Shaping a nanobody against a NifU family Fe-S cluster assembly protein

The site on this target, a SUF system NifU family Fe-S cluster assembly protein from an unclassified Massilia, sets a helix beside a beta strand and mixes hydrophobic side chains with polar ones. A binder must cover the greasy surface while giving any buried polar group a hydrogen-bond partner.

Target sequence: MTNAQILYQDEILKYGRQPNNRGVLADANLQLQGDSPICGDHLRLYLRVDAGRVQAVSFSSSACCALCMASASMMTDAIKGLSIAGARALREQFPAMVAGDVDAGERLQTPQLAGLRVFERIRDVPSRTECVSLSWNTLGTLLSTAHIARSNIAELAE

Starting nanobody: QVQLVESGGGSVQAGGSLRLSCAASGNISSINRMGWFRQGPGKEREGVASISRSSGGTYYTDSVKGRFTISQDNAKNTIYLQMNSLKPEDTAMYFCAGILVTRDSSGRVSIDNYWGRGTQVTVSS

Folding the sequences together gives this model.
Amino acid sequence: MTNAQILYQDEILKYGRQPNNRGVLADANLQLQGDSPICGDHLRLYLRVDAGRVQAVSFSSSACCALCMASASMMTDAIKGLSIAGARALREQFPAMVAGDVDAGERLQTPQLAGLRVFERIRDVPSRTECVSLSWNTLGTLLSTAHIARSNIAELAE
Amino acid sequence: QVQLVESGGGSVQAGGSLRLSCAASGNISSINRMGWFRQGPGKEREGVASISRSSGGTYYTDSVKGRFTISQDNAKNTIYLQMNSLKPEDTAMYFCAGILVTRDSSGRVSIDNYWGRGTQVTVSS
């Protein structure tokens, strides 16, 4: 496939123009700004996590290319309703697939996850990999930061 | 904006020591916890250590407890990571983070991060 064929796939164009879950989540209890120094994209990820599950999710963006928008839209659709452990597992599988791990892509077999495989060939366009990865990296960092700051979160609850 | 500048990275033999520094500048009143994350080859970025700017309370991930010490100099808006007894598995890009943990009037906890560019630590056997 040419770079244009990889980048202009119907699903990427669809979610790039009309992303799901775009906006500020009024009841979010976790949020993080994600920035890509290489491609200049920026987004903010919002989660509402209750009882160890991602109950709601959204993102907002001041500068996000079509690939970044499509990836964020599909990522937020995929993690909605998952446990934290499930969201972490998907966060590991998706970047591995983009980096060329065929087994990681094949693990995305359920109907709700199979759509993510449209990004599998982005590994052949390495200049655009960071655009696709921004939302996923932001998710990973948010979950890790919440873990490292657990004592602060518990103190605020008290 | 908050700017975070790391220094002190480099190459060292296993068993050696390094000291990382991170100086914060800009609108630093927006952060109330600072810390270190690291990312090894092919791995996700993981939290290593953090310190509350107000209370001095610390956190360490289990793999570094007893070997790494985080400290702060609030007059210089700087944190340090003393890394002793280094192992090859400590090899990673180390990122300074400014962390804001707040509670809104509804009782919800919000987290926000600011990042440095990272400094490489390489530990050879």

All structures and effects on binding here are computed, not measured. Numbering runs sequentially along each chain, without an antibody scheme. Each design mutates the reference, meaning the best nanobody so far, and its mutations are kept only if it becomes the new reference.

Q: What happens with tyrosine in place of Ser50 and aspartate in place of Tyr59, both in CDR2?

A: Computed binding goes down sharply. Both original residues rest against target Ile148, and the mutant cannot be placed reliably. Added bulk or a charge beside this hydrophobic side chain could be responsible, but the design does not separate them.

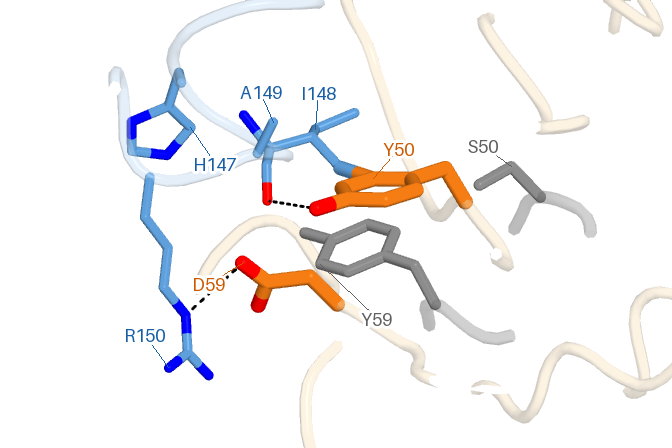
Tyrosine in place of Ser50 and aspartate in place of Tyr59, with old side chains gray, new ones orange and target His147 to Arg150 blue. These views use one predicted model apiece and draw its polar contacts as dashes; only those that persist from model to model count as bonds in the text.

Q: How does arginine in place of Asn113, in CDR3, fare?

A: It scores far below the reference. Asn113 touches target Leu32 and hydrogen-bonds to target Thr145. No dependable structure emerges with arginine, which may be too long to reproduce that bond.

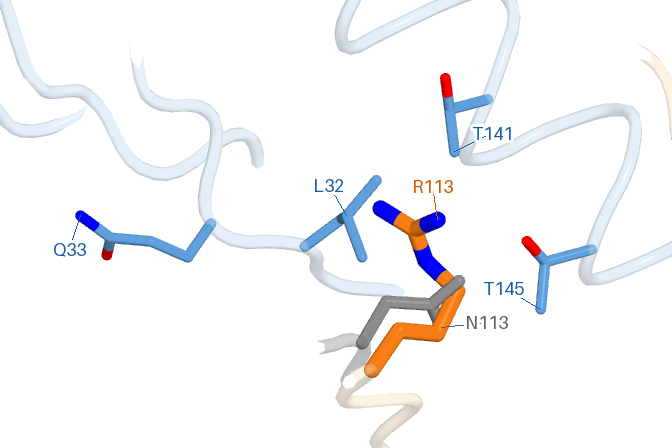
Arginine in place of Asn113, near target Leu32, Thr141 and Thr145.

Q: And phenylalanine in place of Asn113?

A: This is a much poorer predicted binder, with an uncertain binding mode. The ring is larger and lacks the amide, suggesting that target Thr145 prefers a compact polar partner.

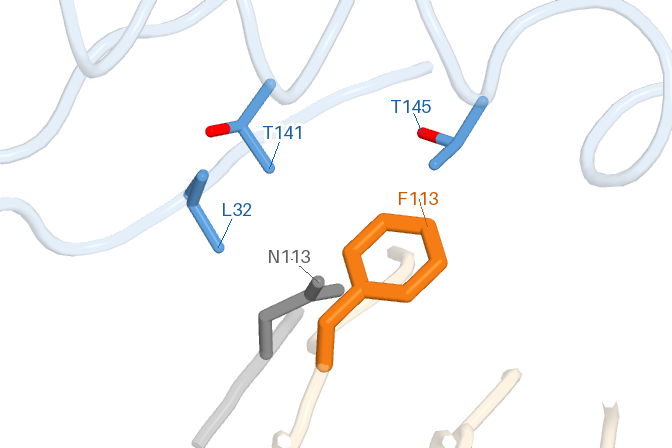
Phenylalanine in place of Asn113, near target Leu32, Thr141 and Thr145.

Q: What does threonine in place of Ile111 do in CDR3?

A: Predicted affinity decreases. Ile111 lies between strand and helix, against target Leu30, Thr145 and Ala146. The mutant's placement is unclear, but a smaller, more polar side chain probably covers this patch less well.

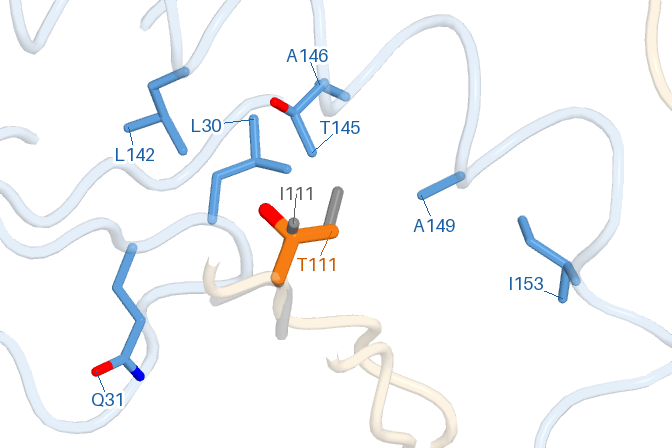
Threonine in place of Ile111, with target Leu30, Thr145 and Ala146.

Q: What about lysine in place of Ser50?

A: It is predicted to destabilize the complex greatly, and no trustworthy arrangement is found. Small Ser50 sits against target Ile148, where a long, charged side chain likely lacks room.

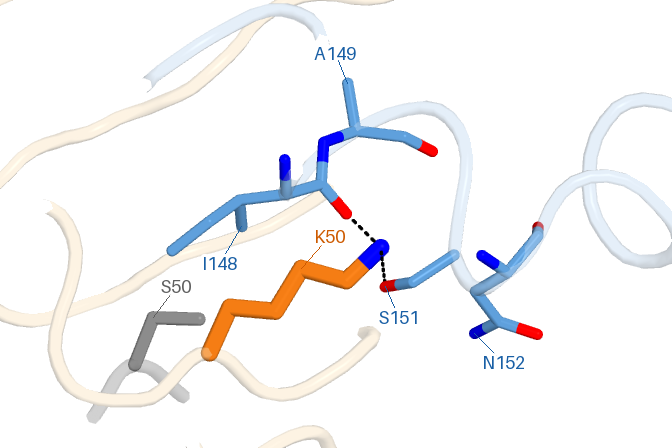
Lysine in place of Ser50, beside target Ile148 and Ala149.

Q: What follows from methionine in place of Ile111?

A: Computed binding goes up, and this design becomes the reference. Met111 keeps target Thr145 and Ala146, trades Leu30 for Leu32 and Leu142, and forms a backbone-to-backbone hydrogen bond with target Gln31. Its flexible, unbranched side chain seems to reach further between strand and helix while staying hydrophobic.

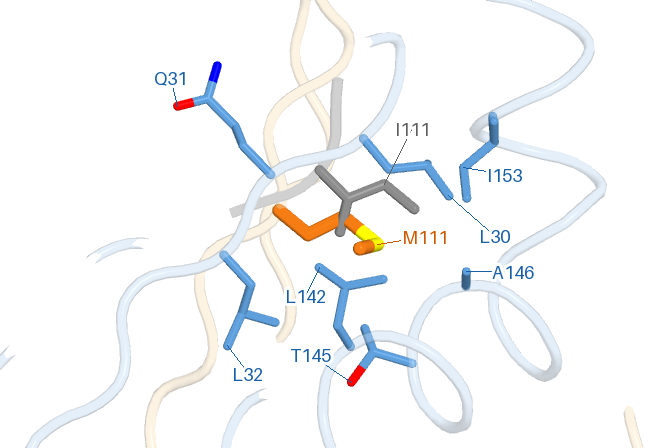
Methionine in place of Ile111, among target Gln31, Leu32, Leu142 and Thr145.

Q: How does CDR2 respond to tyrosine in place of Ser52?

A: The design scores below the reference. Ser52 only grazes target Asn152, and tyrosine finds no lasting partner. Binder Arg33 loses its hydrogen bond to target Ser151, and binder Ile99 and Val101 lose helix contacts, so the ring may disturb its neighbours.

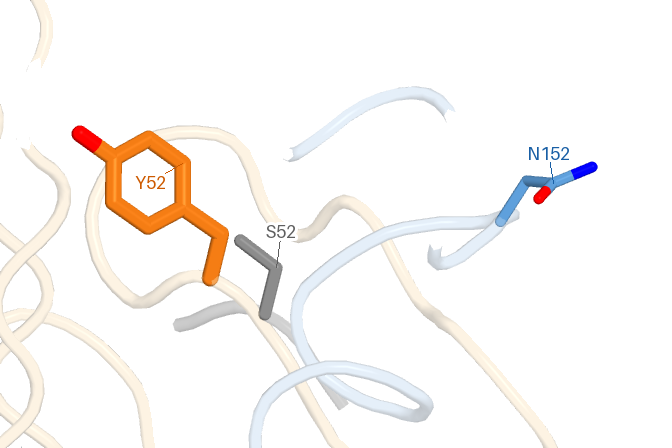
Tyrosine in place of Ser52, near target Asn152.

Q: What is the effect of glutamine in place of both Asn32 and Arg33, in CDR1?

A: Predicted affinity decreases steeply. Position 32 stays at the fringe of target Asn152. Gln33 keeps target Ala149 and Asn152 but lacks arginine's hydrogen bonds to target Ser151 and the Ile148 backbone. Binder Met111 also loses its backbone bond. Either mutation could be the cause.

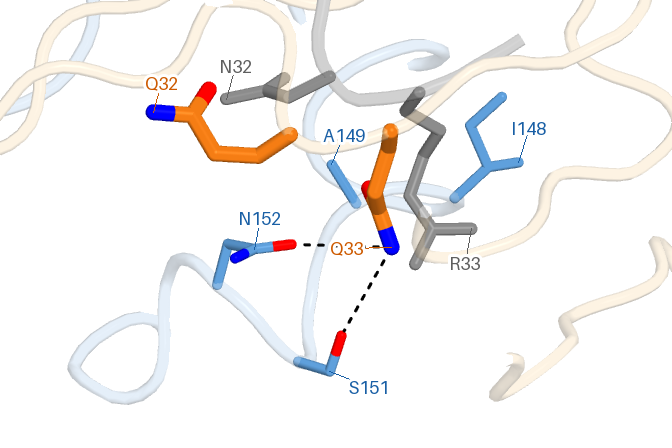
Glutamine in place of Asn32 and Arg33, with target Ile148, Ala149, Ser151 and Asn152.

Q: What happens with leucine in place of Ile99, in CDR3?

A: Computed binding goes far down. Ile99 presses on target Thr145 and Ile148, whereas the leucine design has no reliable fit. Since the two residues are isomers, the position of the branch probably matters against this helix.

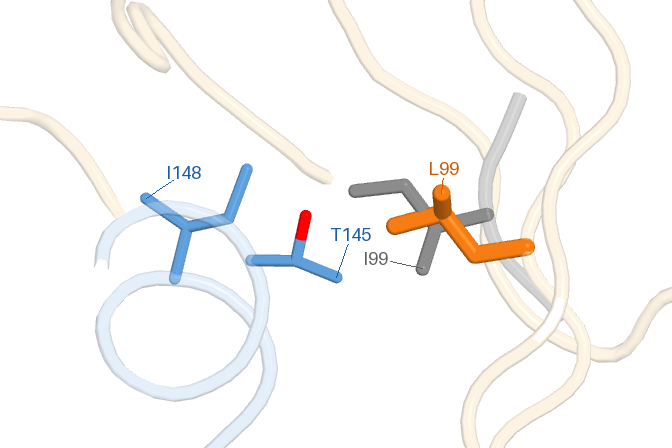
Leucine in place of Ile99, beside target Thr145 and Ile148.

Q: How does methionine in place of Arg33 fare?

A: It gives a better predicted binder and is carried forward. Met33 gives up arginine's hydrogen bonds and lies against target Ala149 and Asn152. New hydrogen bonds join binder Gly47, Tyr59 and Arg103 to target Ser144, Arg150 and the Ile153 backbone, respectively. A slim, neutral side chain may let the nanobody settle differently along the helix, although binder Ile99 and Val101 lose some packing.

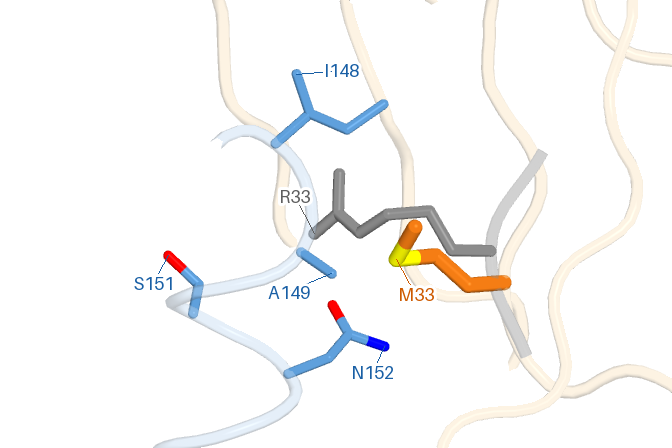
Methionine in place of Arg33, with target Ala149, Ser151 and Asn152.

Q: What about tyrosine in place of Met33, with isoleucine in place of Val101 in CDR3?

A: The pair is predicted to destabilize the complex. Tyr33 keeps target Asn152 but loses Ala149, while Ile101 touches target Ile153 as well as Leu156. Binder Val109 loses its backbone bond to target Asn29. The ring may fit the helix less well, though the two effects cannot be separated.

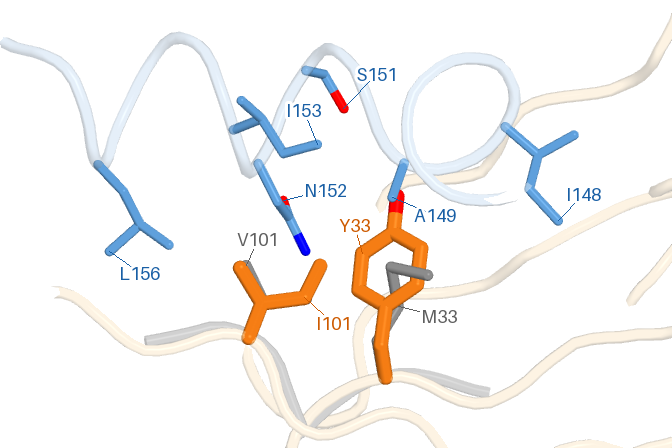
Tyrosine in place of Met33 and isoleucine in place of Val101, with target Ala149, Asn152, Ile153 and Leu156.

Q: What does serine in place of Asn32 do?

A: It scores far below the reference. Serine gains a hydrogen bond to target Asn152, which asparagine hardly reaches, but binder Arg103, Arg108 and Val109 each lose one to the target backbone. Asn32 may support the loops' shape, a role its own target contacts do not reveal.

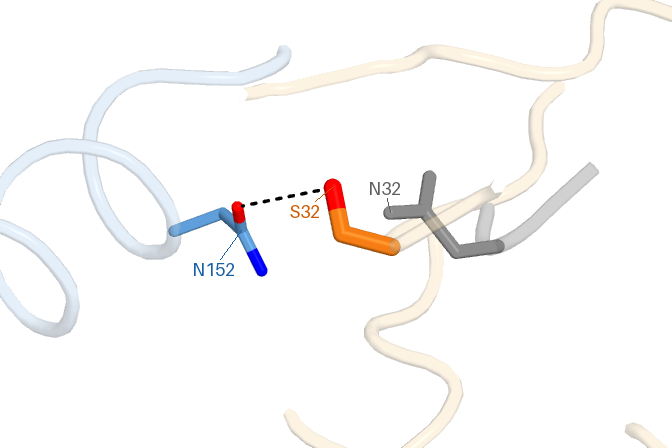
Serine in place of Asn32, near target Asn152.

Q: What follows from glutamate in place of Ser50, with glutamine in place of Asp112 in CDR3?

A: Predicted affinity decreases greatly, and the complex has no well-defined structure. In the reference, Ser50 hydrogen-bonds to the backbone of target Ile148, while Asp112 only skims target Leu32, Gln33 and Arg44. Crowding at position 50 would fit the tyrosine and lysine results, though Gln112 may contribute.

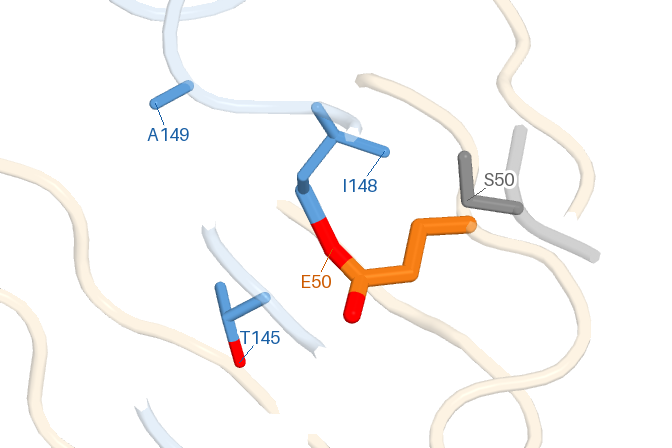
Glutamate in place of Ser50, with target Thr145, Ile148 and Ala149.

Q: How does phenylalanine in place of Met33 compare?

A: It is a far poorer predicted binder. The ring still touches target Ala149 and Asn152, so local contacts do not explain the drop. Binder Tyr59 and Arg103 lose their hydrogen bonds to target Arg150 and Ile153, hinting that a rigid ring shifts the nanobody along the helix.

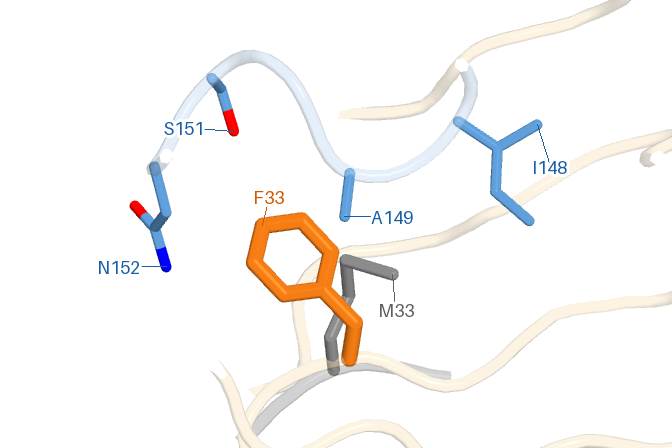
Phenylalanine in place of Met33, beside target Ala149 and Asn152.

Q: With Met33 and Met111 present, what does arginine in place of Asn113 do?

A: Computed binding again goes down sharply. Arginine lies against target Leu32, Thr141 and Thr145 but lacks the hydrogen bond to Thr145. Binder Gly47 and Met111 also lose their backbone bonds. Extra packing apparently cannot replace these polar links.

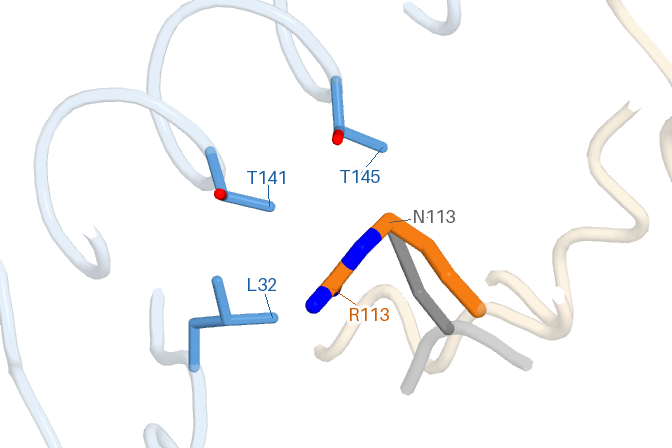
Arginine in place of Asn113, with target Leu32, Thr141 and Thr145.

Q: What happens with glycine in place of Tyr59?

A: Predicted affinity increases, making this the new reference. Tyrosine touches target His147, Ile148 and Arg150 and hydrogen-bonds to His147 and Arg150, whereas glycine scarcely meets Ile148. Binder Val101 regains target Ile153, and binder Lys65 approaches the like-charged target Arg150. These contacts do not readily explain the gain; perhaps removing the ring relieves strain.

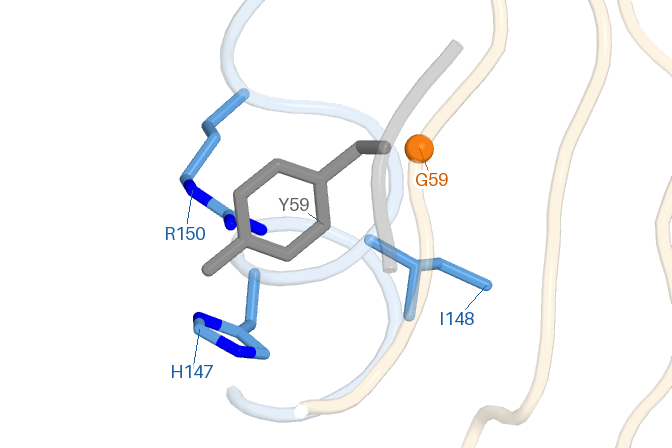
Glycine in place of Tyr59, near target His147, Ile148 and Arg150.

Q: How does CDR3 respond to asparagine in place of Arg108 and proline in place of Val109?

A: The design scores below the reference. Arg108 hydrogen-bonds to the target backbone at Leu25, Ala26 and Ala28, and asparagine keeps only the Ala26 bond. Pro109 touches target Asn29 and Ala157 but loses valine's backbone pairing with target Asn29 and Gln31. Proline's missing backbone NH is a plausible cause, though neither mutation is isolated.

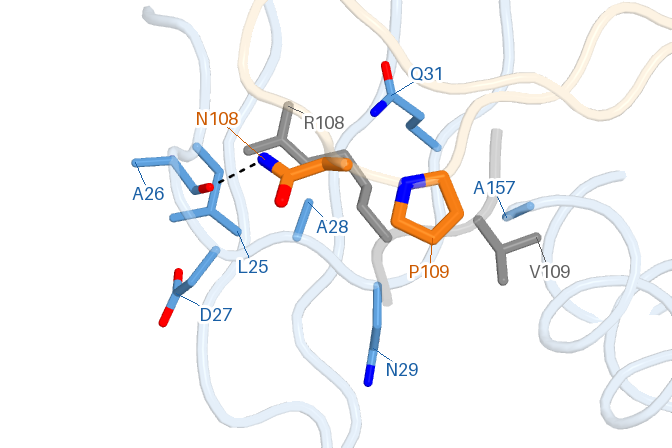
Asparagine in place of Arg108 and proline in place of Val109, with target Ala26, Asn29, Gln31 and Ala157.

Q: What about methionine in place of Arg108, with tyrosine in place of Asp112?

A: Together they are predicted to stabilize the complex, and both are kept. Met108 trades arginine's hydrogen bonds for packing along target Ala28, Asn29 and Gln31. Tyr112 gives up a salt bridge with target Arg44, rests on target Gln33 and hydrogen-bonds to target Asp35. Broader coverage of the strand may explain the gain, which belongs to the pair.

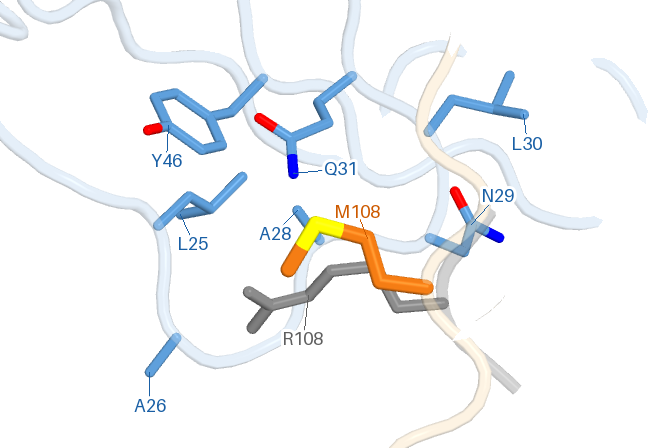
Methionine in place of Arg108, with target Ala28, Asn29 and Gln31.

The best design carries Met33, Gly59, Met108, Met111 and Tyr112, and is a far better predicted binder than the start.

Final sequence: QVQLVESGGGSVQAGGSLRLSCAASGNISSINMMGWFRQGPGKEREGVASISRSSGGTGYTDSVKGRFTISQDNAKNTIYLQMNSLKPEDTAMYFCAGILVTRDSSGMVSMYNYWGRGTQVTVSS

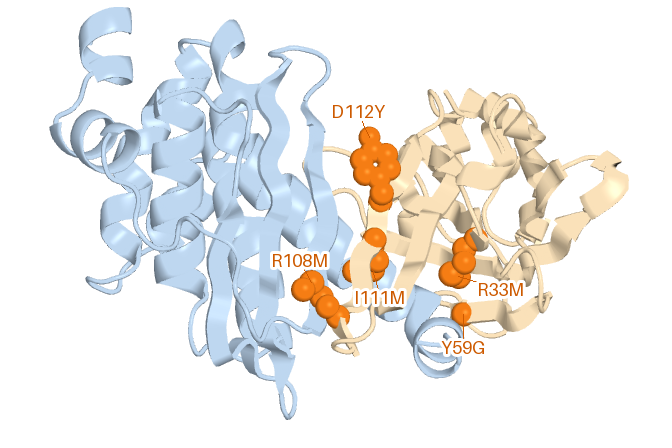
The final complex, with the target pale blue, the binder pale orange and side chains that differ from the start as orange spheres.

Along the target strand, the predictions favor backbone pairing through binder Val109 and Met111, with a long, flexible hydrophobic side chain at 111 reaching target Leu32 and Leu142. Binder Met108 and Tyr112 together extend this surface. Along the target helix, they favor slim, neutral methionine at binder position 33, small serine at 50 against target Ile148, isoleucine at 99, and asparagine at 113 bonded to target Thr145. They also prefer glycine to tyrosine at 59, and keeping binder Asn32 despite its faint contact.

The predictions disfavor large or charged residues at binder positions 50 and 113, aromatic rings at 33, tyrosine at 52, leucine at 99, threonine at 111 and possibly proline at 109. They favor a new contact mainly when the fit along both helix and strand survives it.